Our starting design is a 73-residue minibinder with two helices, set against a bacterial transcriptional regulator. The structures here are models, so every effect on binding is a prediction, never a measurement.

The target sequence: MDSQEFKRLRKKLGKNQRQMAELLAVSLKAIHSYEQGWRTVPPAVARQVYFLTSRLGAGDHRPCWDVTGCPEERKVNCPAWEFRSGEICWFVNGTLCDGTARKSWDDKMLVCRNCKMFANRVAD

The starting binder: GSSSSSSDLERLIRRLRRYARNYIEEVRREAREAASSSGGSGDDAEEYVRDVVNAARQNMALFIDIVLENYLS

Computed backbone of the complex, before any changes:
């Protein structure tokens, strides 16, 4: 998440910088730094912003395994299935969309950012 | 099934708590690595790590709520 995306999503949530700091449990200085591009938005903060943004819309509630046609063996071994979180699979660490779990959320986002589960539910 | 559902819910909560602890621990490690790579001051690095860990705790609280809501629905 870059500074322009962070600012855009804050405005989409209808929050000023102080309200955003309270919502994310980070300092006001941190919010300012993210929006000025002086500090990278941390993955954990970005994930929270994406989650809150996804809650704004009347979205598609179908789990990822129905939308992407995930193979049964992969599905039943995936944390998204285990934790009944197929609606927010992009939020869940350790998902097996590429056959193996990614080591970091940034690596996971390389897969998720181009997936319709994320693009249709979070990016809009 | 009240007895089976209660036992299954208890197991789910235990797994969720373990998942959340592992997530927060991984986030803390990644934040410390990112802070050292950025070359910021020690105070700025500590603030960065603290902010990231706080966000991770909030993320897991929200996640646990969603998992339990979906389990009960």

On the binder's first helix, L12, R15, L16 and Y19 gather around the target's F83, while Y23 lies against target R47 and N93. The second helix runs from target V26 and P42, past Q48, to a hydrophobic patch of F51, I88, F91 and V92, which it covers with L62, F63 and I66. Each variant is compared with the template, the best design up to that point.

How would you rate a variant with D to N at position 51 and N to T at position 70: better, worse or tied? Far worse, by prediction. In the template, D51 rests on target V26 and N70 hydrogen-bonds to the backbone of target R84. The variant has no reliable pose, so we cannot read its contacts or apportion the blame.

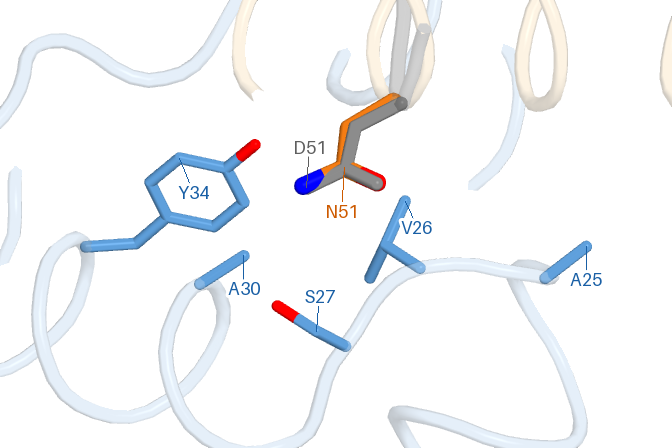
D to N at position 51, laid onto the template's pose near target V26 and S27, with the old side chain gray, the new one orange and target residues blue. The close-ups each come from a single predicted structure, whose polar contacts are dashed; only those that persist from model to model count as bonds in the text.

Is binding predicted to improve with L to Q at position 16 and N to D at position 59? No, it worsens. Q16 still meets target F83, but brings a polar amide to an aromatic ring. D59 gives up the hydrogen bond to the target's A44 backbone, forms one to Q48, and puts a charge beside F91. Either mismatch could be costly.

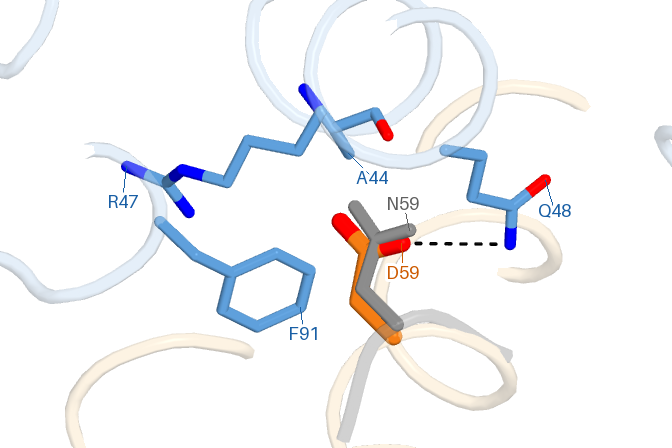
N to D at position 59, with target A44, Q48 and F91.

Would A to L at position 55 with F to L at position 63 bind less well than the template? Yes, the model expects so. L55 adds contact with target Q48, but L63 keeps only F91 from a pocket that also includes F83, S85, I88 and V92. Binder Y48 also loses target P42, and D51 loses V26. An underfilled pocket is a plausible cause, though crowding at 55 could contribute.

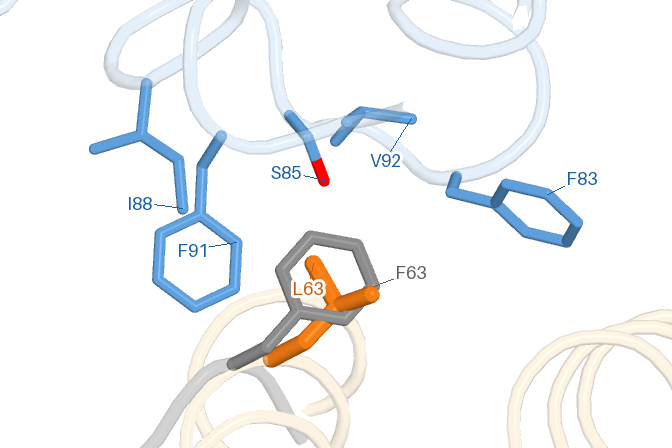
F to L at position 63, among target F83, I88, F91 and V92.

Should we expect E to Q at position 30 and N to Q at position 70 to raise or lower binding? Lower it, most likely. Position 30 only brushes the target either way. The longer Q70 loses the hydrogen bond to the target's R84 backbone, suggesting that asparagine has the reach this spot needs.

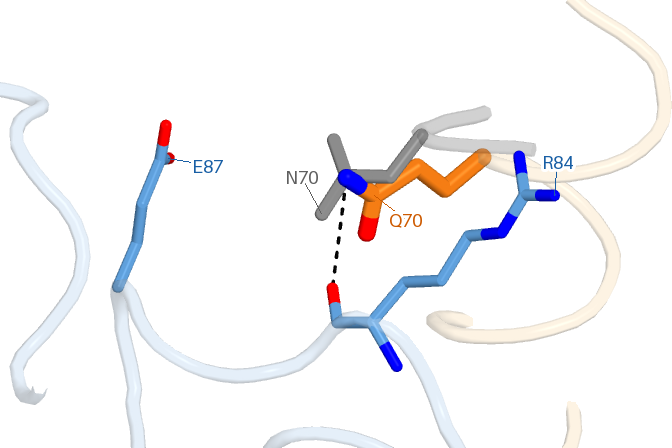
N to Q at position 70, near target R84 and E87.

Would F to V at position 63, on its own, bind better or worse? Far worse, in the prediction. The model can no longer place the binder with confidence. This lone swap shows how much depends on F63: a small, branched valine presumably cannot fill the hydrophobic pocket that the ring occupies.

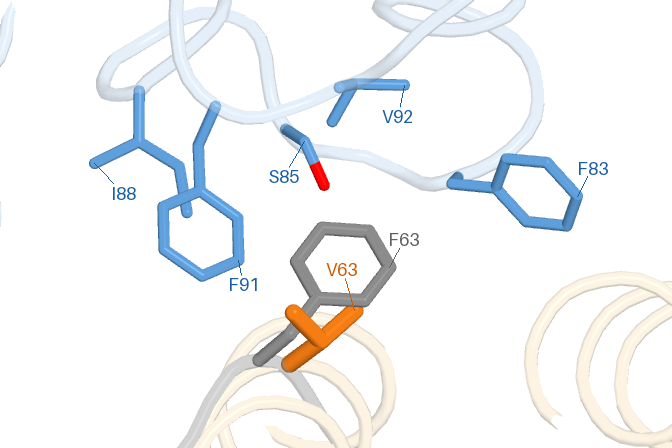
F to V at position 63, with target F83, I88, F91 and V92.

Where does a variant with R to H at position 15 and Y to F at position 23 land? Its predicted binding is worse. H15 keeps target F83 but trades the salt bridge with E82 for a hydrogen bond. F23, lacking the hydroxyl, stays on target R47 and loses N93. Both swaps reduce polar pairing, and we cannot separate their effects.

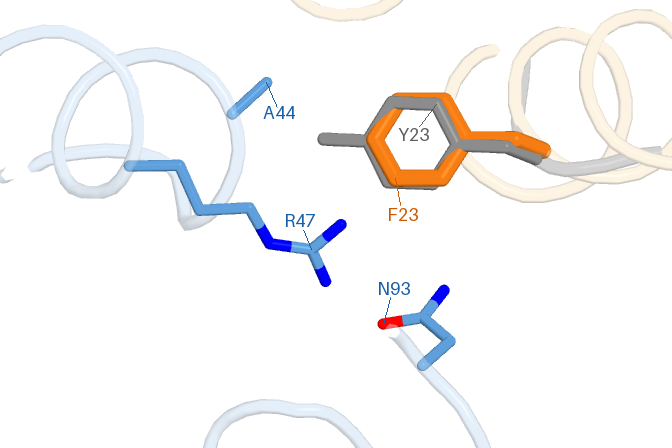
Y to F at position 23, beside target R47 and N93.

Does the model favor E to R at position 25 with N to Q at position 59? No, it predicts about the same binding. Position 25 has no lasting target contact with either charge. Q59 still lies against target Q48 and F91, and its hydrogen bond moves from the A44 backbone to that of R47. Binder Q58 loses its bond to target Q48 and F63 loses F83, with no evident net cost.

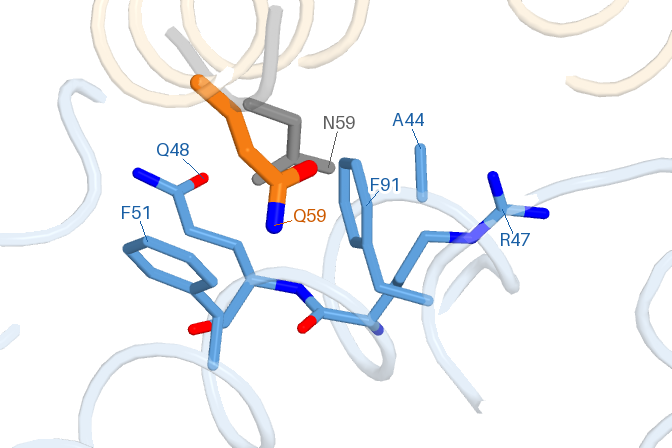
N to Q at position 59, with target A44, R47, Q48 and F91.

Would L to F at position 12 and N to S at position 59 weaken binding? No, it is predicted to strengthen, and this variant becomes the template. F12 offers target F83 an aromatic partner, while the compact S59 stays against F91 and makes a backbone hydrogen bond with target Q48. Binder Y23 and N70 gain hydrogen bonds to target R47 and E87, respectively, although F63 loses F83. The credit belongs to the pair.

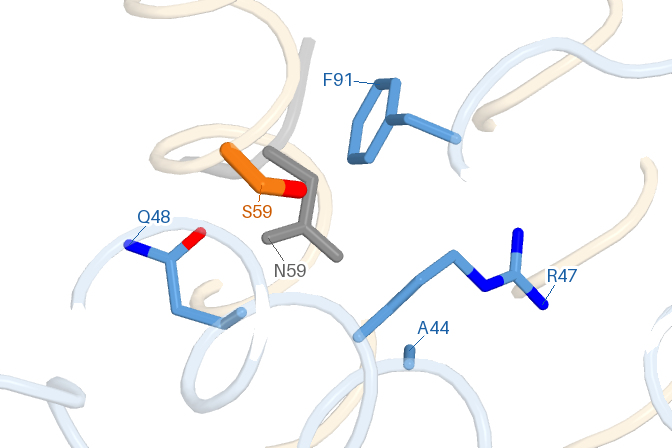
N to S at position 59, with target A44, Q48 and F91.

Which way should Y to Q at position 48 and F to W at position 63 move binding? Neither way, most likely. Binder Q48 keeps target R39 but loses P42. W63 holds F91 and V92, exchanges I88 for F83 and hydrogen-bonds to S85, while binder N70 loses its bond to E87. The pocket appears to accept another large aromatic, though the swaps may offset each other.

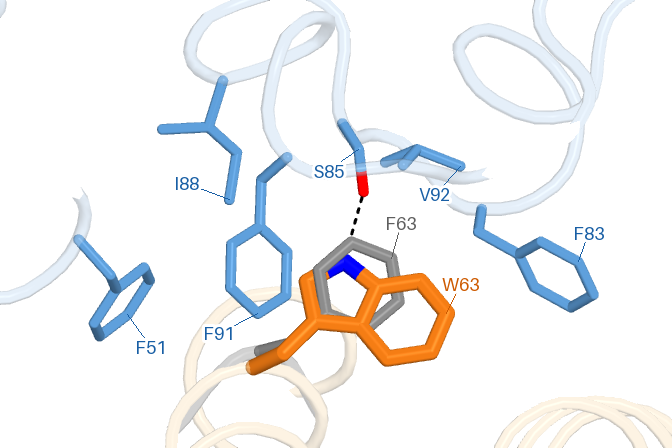
F to W at position 63, among target F83, S85, I88, F91 and V92.

Is A to V at position 55 better or worse than the template? Better, by prediction, and we carry it forward. Valine keeps alanine's contact with target V45 and also reaches Q48, which binder S59 stops packing against. Modest added bulk probably fills a gap. Leucine reaches Q48 too, but its accompanying swap at 63 obscures the comparison.

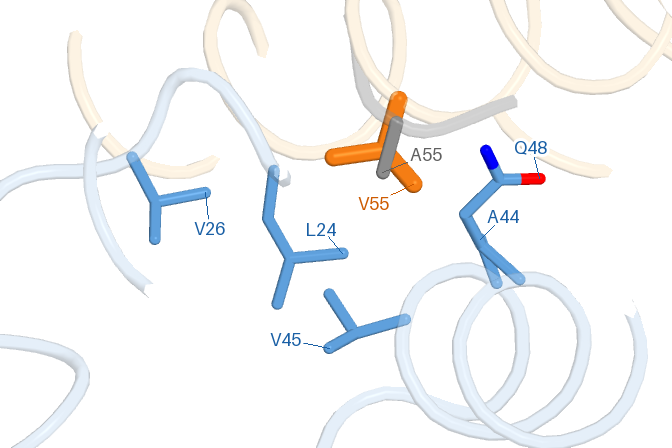
A to V at position 55, near target V45 and Q48.

What is your verdict on G to Y at position 40 with V to Q at position 52? Predicted binding is better, and both swaps join the template. Y40, in the binder's loop, goes from glycine's lack of steady contact to just grazing target R39. Q52 keeps valine's contact with P42 and extends to target A44, hydrogen-bonding to its backbone. Binder N70 loses its bond to E87. The new bond at 52 is an attractive explanation, but that swap is not tested alone.

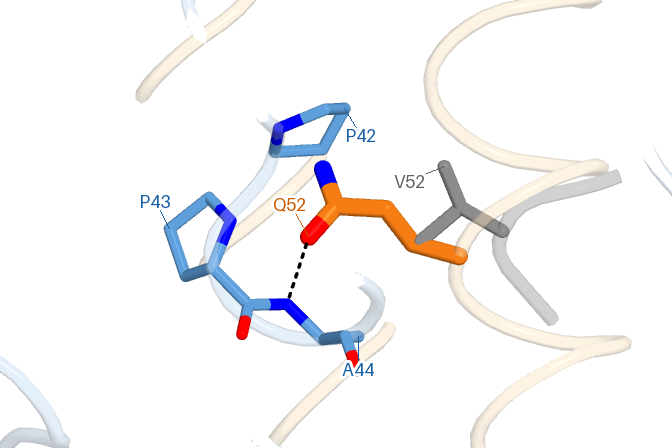
V to Q at position 52, with target P42, P43 and A44.

Does the binder do better with R to N at position 15 and E to I at position 26? No, the computed binding is about the same. N15 retains target F83 without the salt bridge to E82, and position 26 only skims target N93 and K103 before and after. The bridge thus looks dispensable here, which cautions against blaming its loss for the earlier histidine variant's decline.

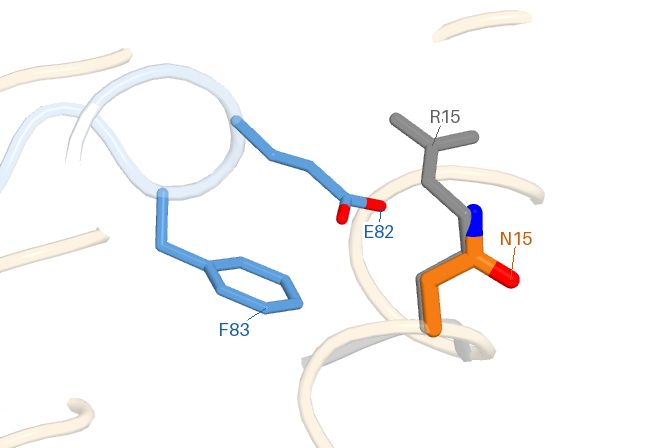
R to N at position 15, beside target E82 and F83.

Would Y to D at position 23 and E to D at position 30 bind less well? No, the model has it binding better, so both are kept. Tyrosine packs against target R47 and N93 and hydrogen-bonds to R47; aspartate forms a salt bridge with R47 and a hydrogen bond to N93. The shorter D30 draws back from target S104, and binder Y19 loses packing on V92 and N93. Pairing an acid with the arginine plausibly outweighs those losses.

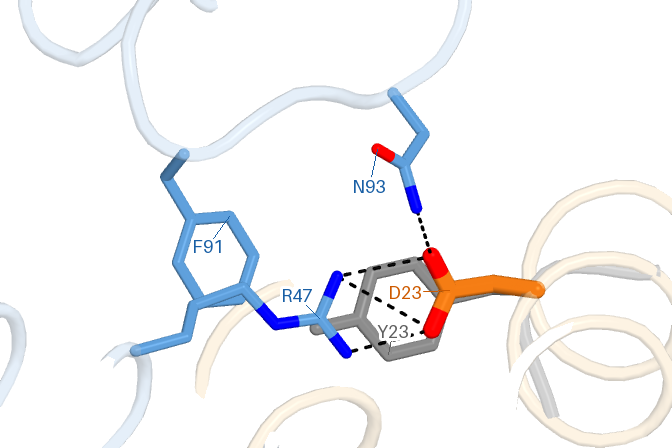
Y to D at position 23, with target R47 and N93.

Would you expect L to I at position 16 to raise or lower binding? Neither; it is predicted to stay about level, and L16 remains. Both isomers give target F83 a similar hydrophobic surface. Binder R15 loses F83 and binder D44 loses its salt bridge to target R39, without apparent penalty.

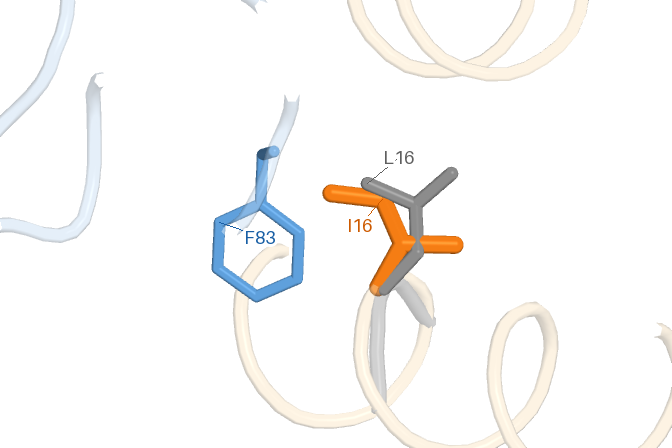
L to I at position 16, against target F83.

Do Q to M at position 58 and L to F at position 62 make a better or a worse binder? Neither, as modeled, so the template stands. M58 replaces a hydrogen bond to the target's L24 backbone with packing on L24 and Q48, perhaps an even trade. F62 meets target F51 just as leucine does, and the ring finds no new partner.

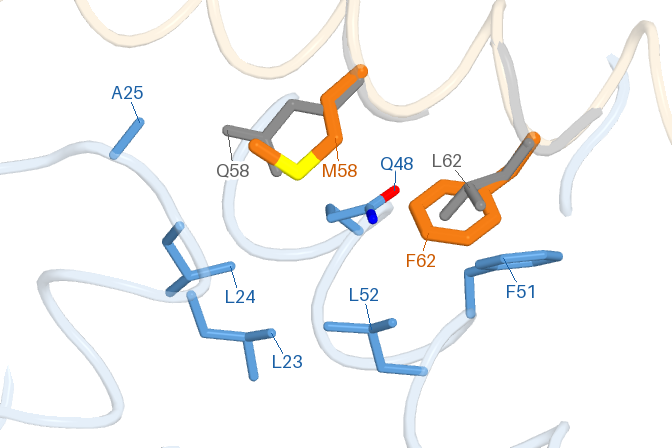
Q to M at position 58 and L to F at position 62, near target L24, Q48 and F51.

Better, worse or a tie for D to T at position 51? A predicted tie. Threonine rests on target V26 as aspartate does, though binder D44 again loses its bridge to R39. Position 51 apparently needs no charge, which hints that the swap at 70 hurts our first variant, although that is a different template and a different residue at 51.

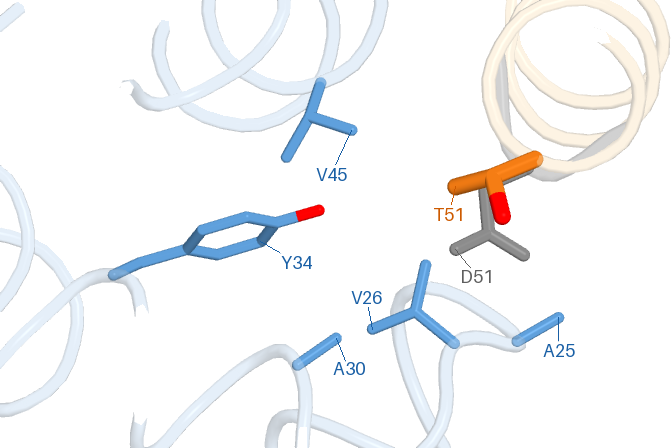
D to T at position 51, near target A25 and V26.

Is binding expected to improve with D to E at position 30 and E to D at position 47? No, it stays about the same. E30 regains packing on target S104, while the shorter D47 loses the hydrogen bond to target S27. Unless these effects cancel, restoring E30 matters little, which points toward D23 as the source of the earlier gain.

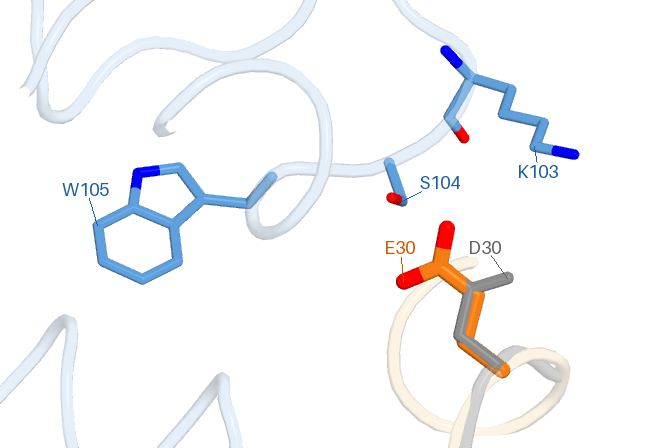
D to E at position 30, near target K103 and S104.

Would V to N at position 55 and A to V at position 56 bind less well than the template? Yes, according to the model, and neither is kept. N55 retains target V45 and Q48, adds A44, and hydrogen-bonds to Q48 and the L24 backbone. Position 56 scarcely reaches target R47 in either form. Meanwhile, binder S59 loses its bond to Q48 and binder D44 its bridge to R39. The new bonds may not repay the cost of burying an amide beside V45, but the contacts do not settle it.

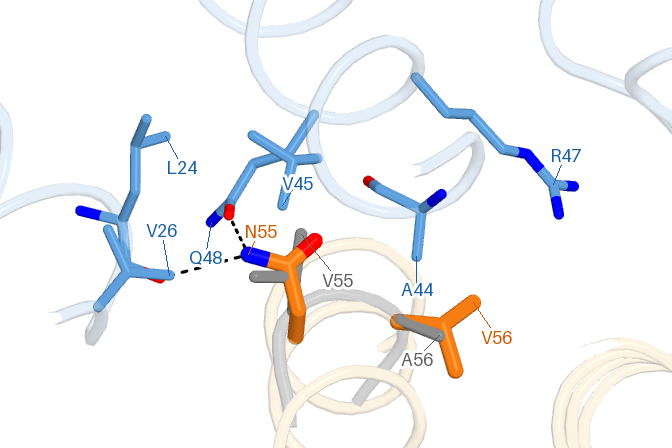
V to N at position 55 and A to V at position 56, with target L24, V45, R47 and Q48.

The best design overall carries F12, D23, D30, Y40, Q52, V55 and S59. It has a confidently modeled interface and is predicted to bind far better than the start.

Its sequence: GSSSSSSDLERFIRRLRRYARNDIEEVRRDAREAASSSGYSGDDAEEYVRDQVNVARQSMALFIDIVLENYLS

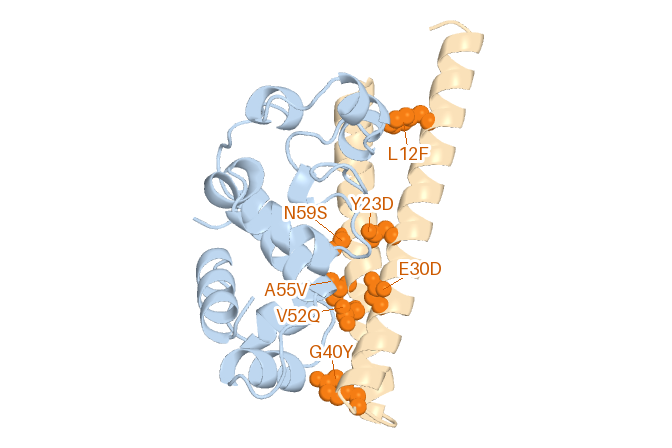
The final complex, with the target pale blue, the binder pale orange and the side chains that differ from the start shown as orange spheres.

So what does this target want from a binder? The predictions favor a large aromatic at binder position 63, against target F91 and V92, flanked by hydrophobic residues at 62 and 66 that cover F51. They favor nonpolar or aromatic side chains at 12, 16 and 19 around target F83, and a modest hydrophobe, valine, at 55 beside V45.

The favored polar residues, all judged from paired swaps, have specific partners: aspartate at 23 for target R47 and N93, glutamine at 52 for the A44 backbone, a neutral residue such as serine at 59 near Q48, and asparagine at 70 for the R84 backbone. Positions 25, 26 and 51 seem to offer some freedom.

Above all, the predictions argue against shrinking position 63. More tentatively, they discourage replacing N70, putting a charge at 59, or placing polar side chains at 16 and 55, where an added hydrogen bond is no guarantee of better modeled binding.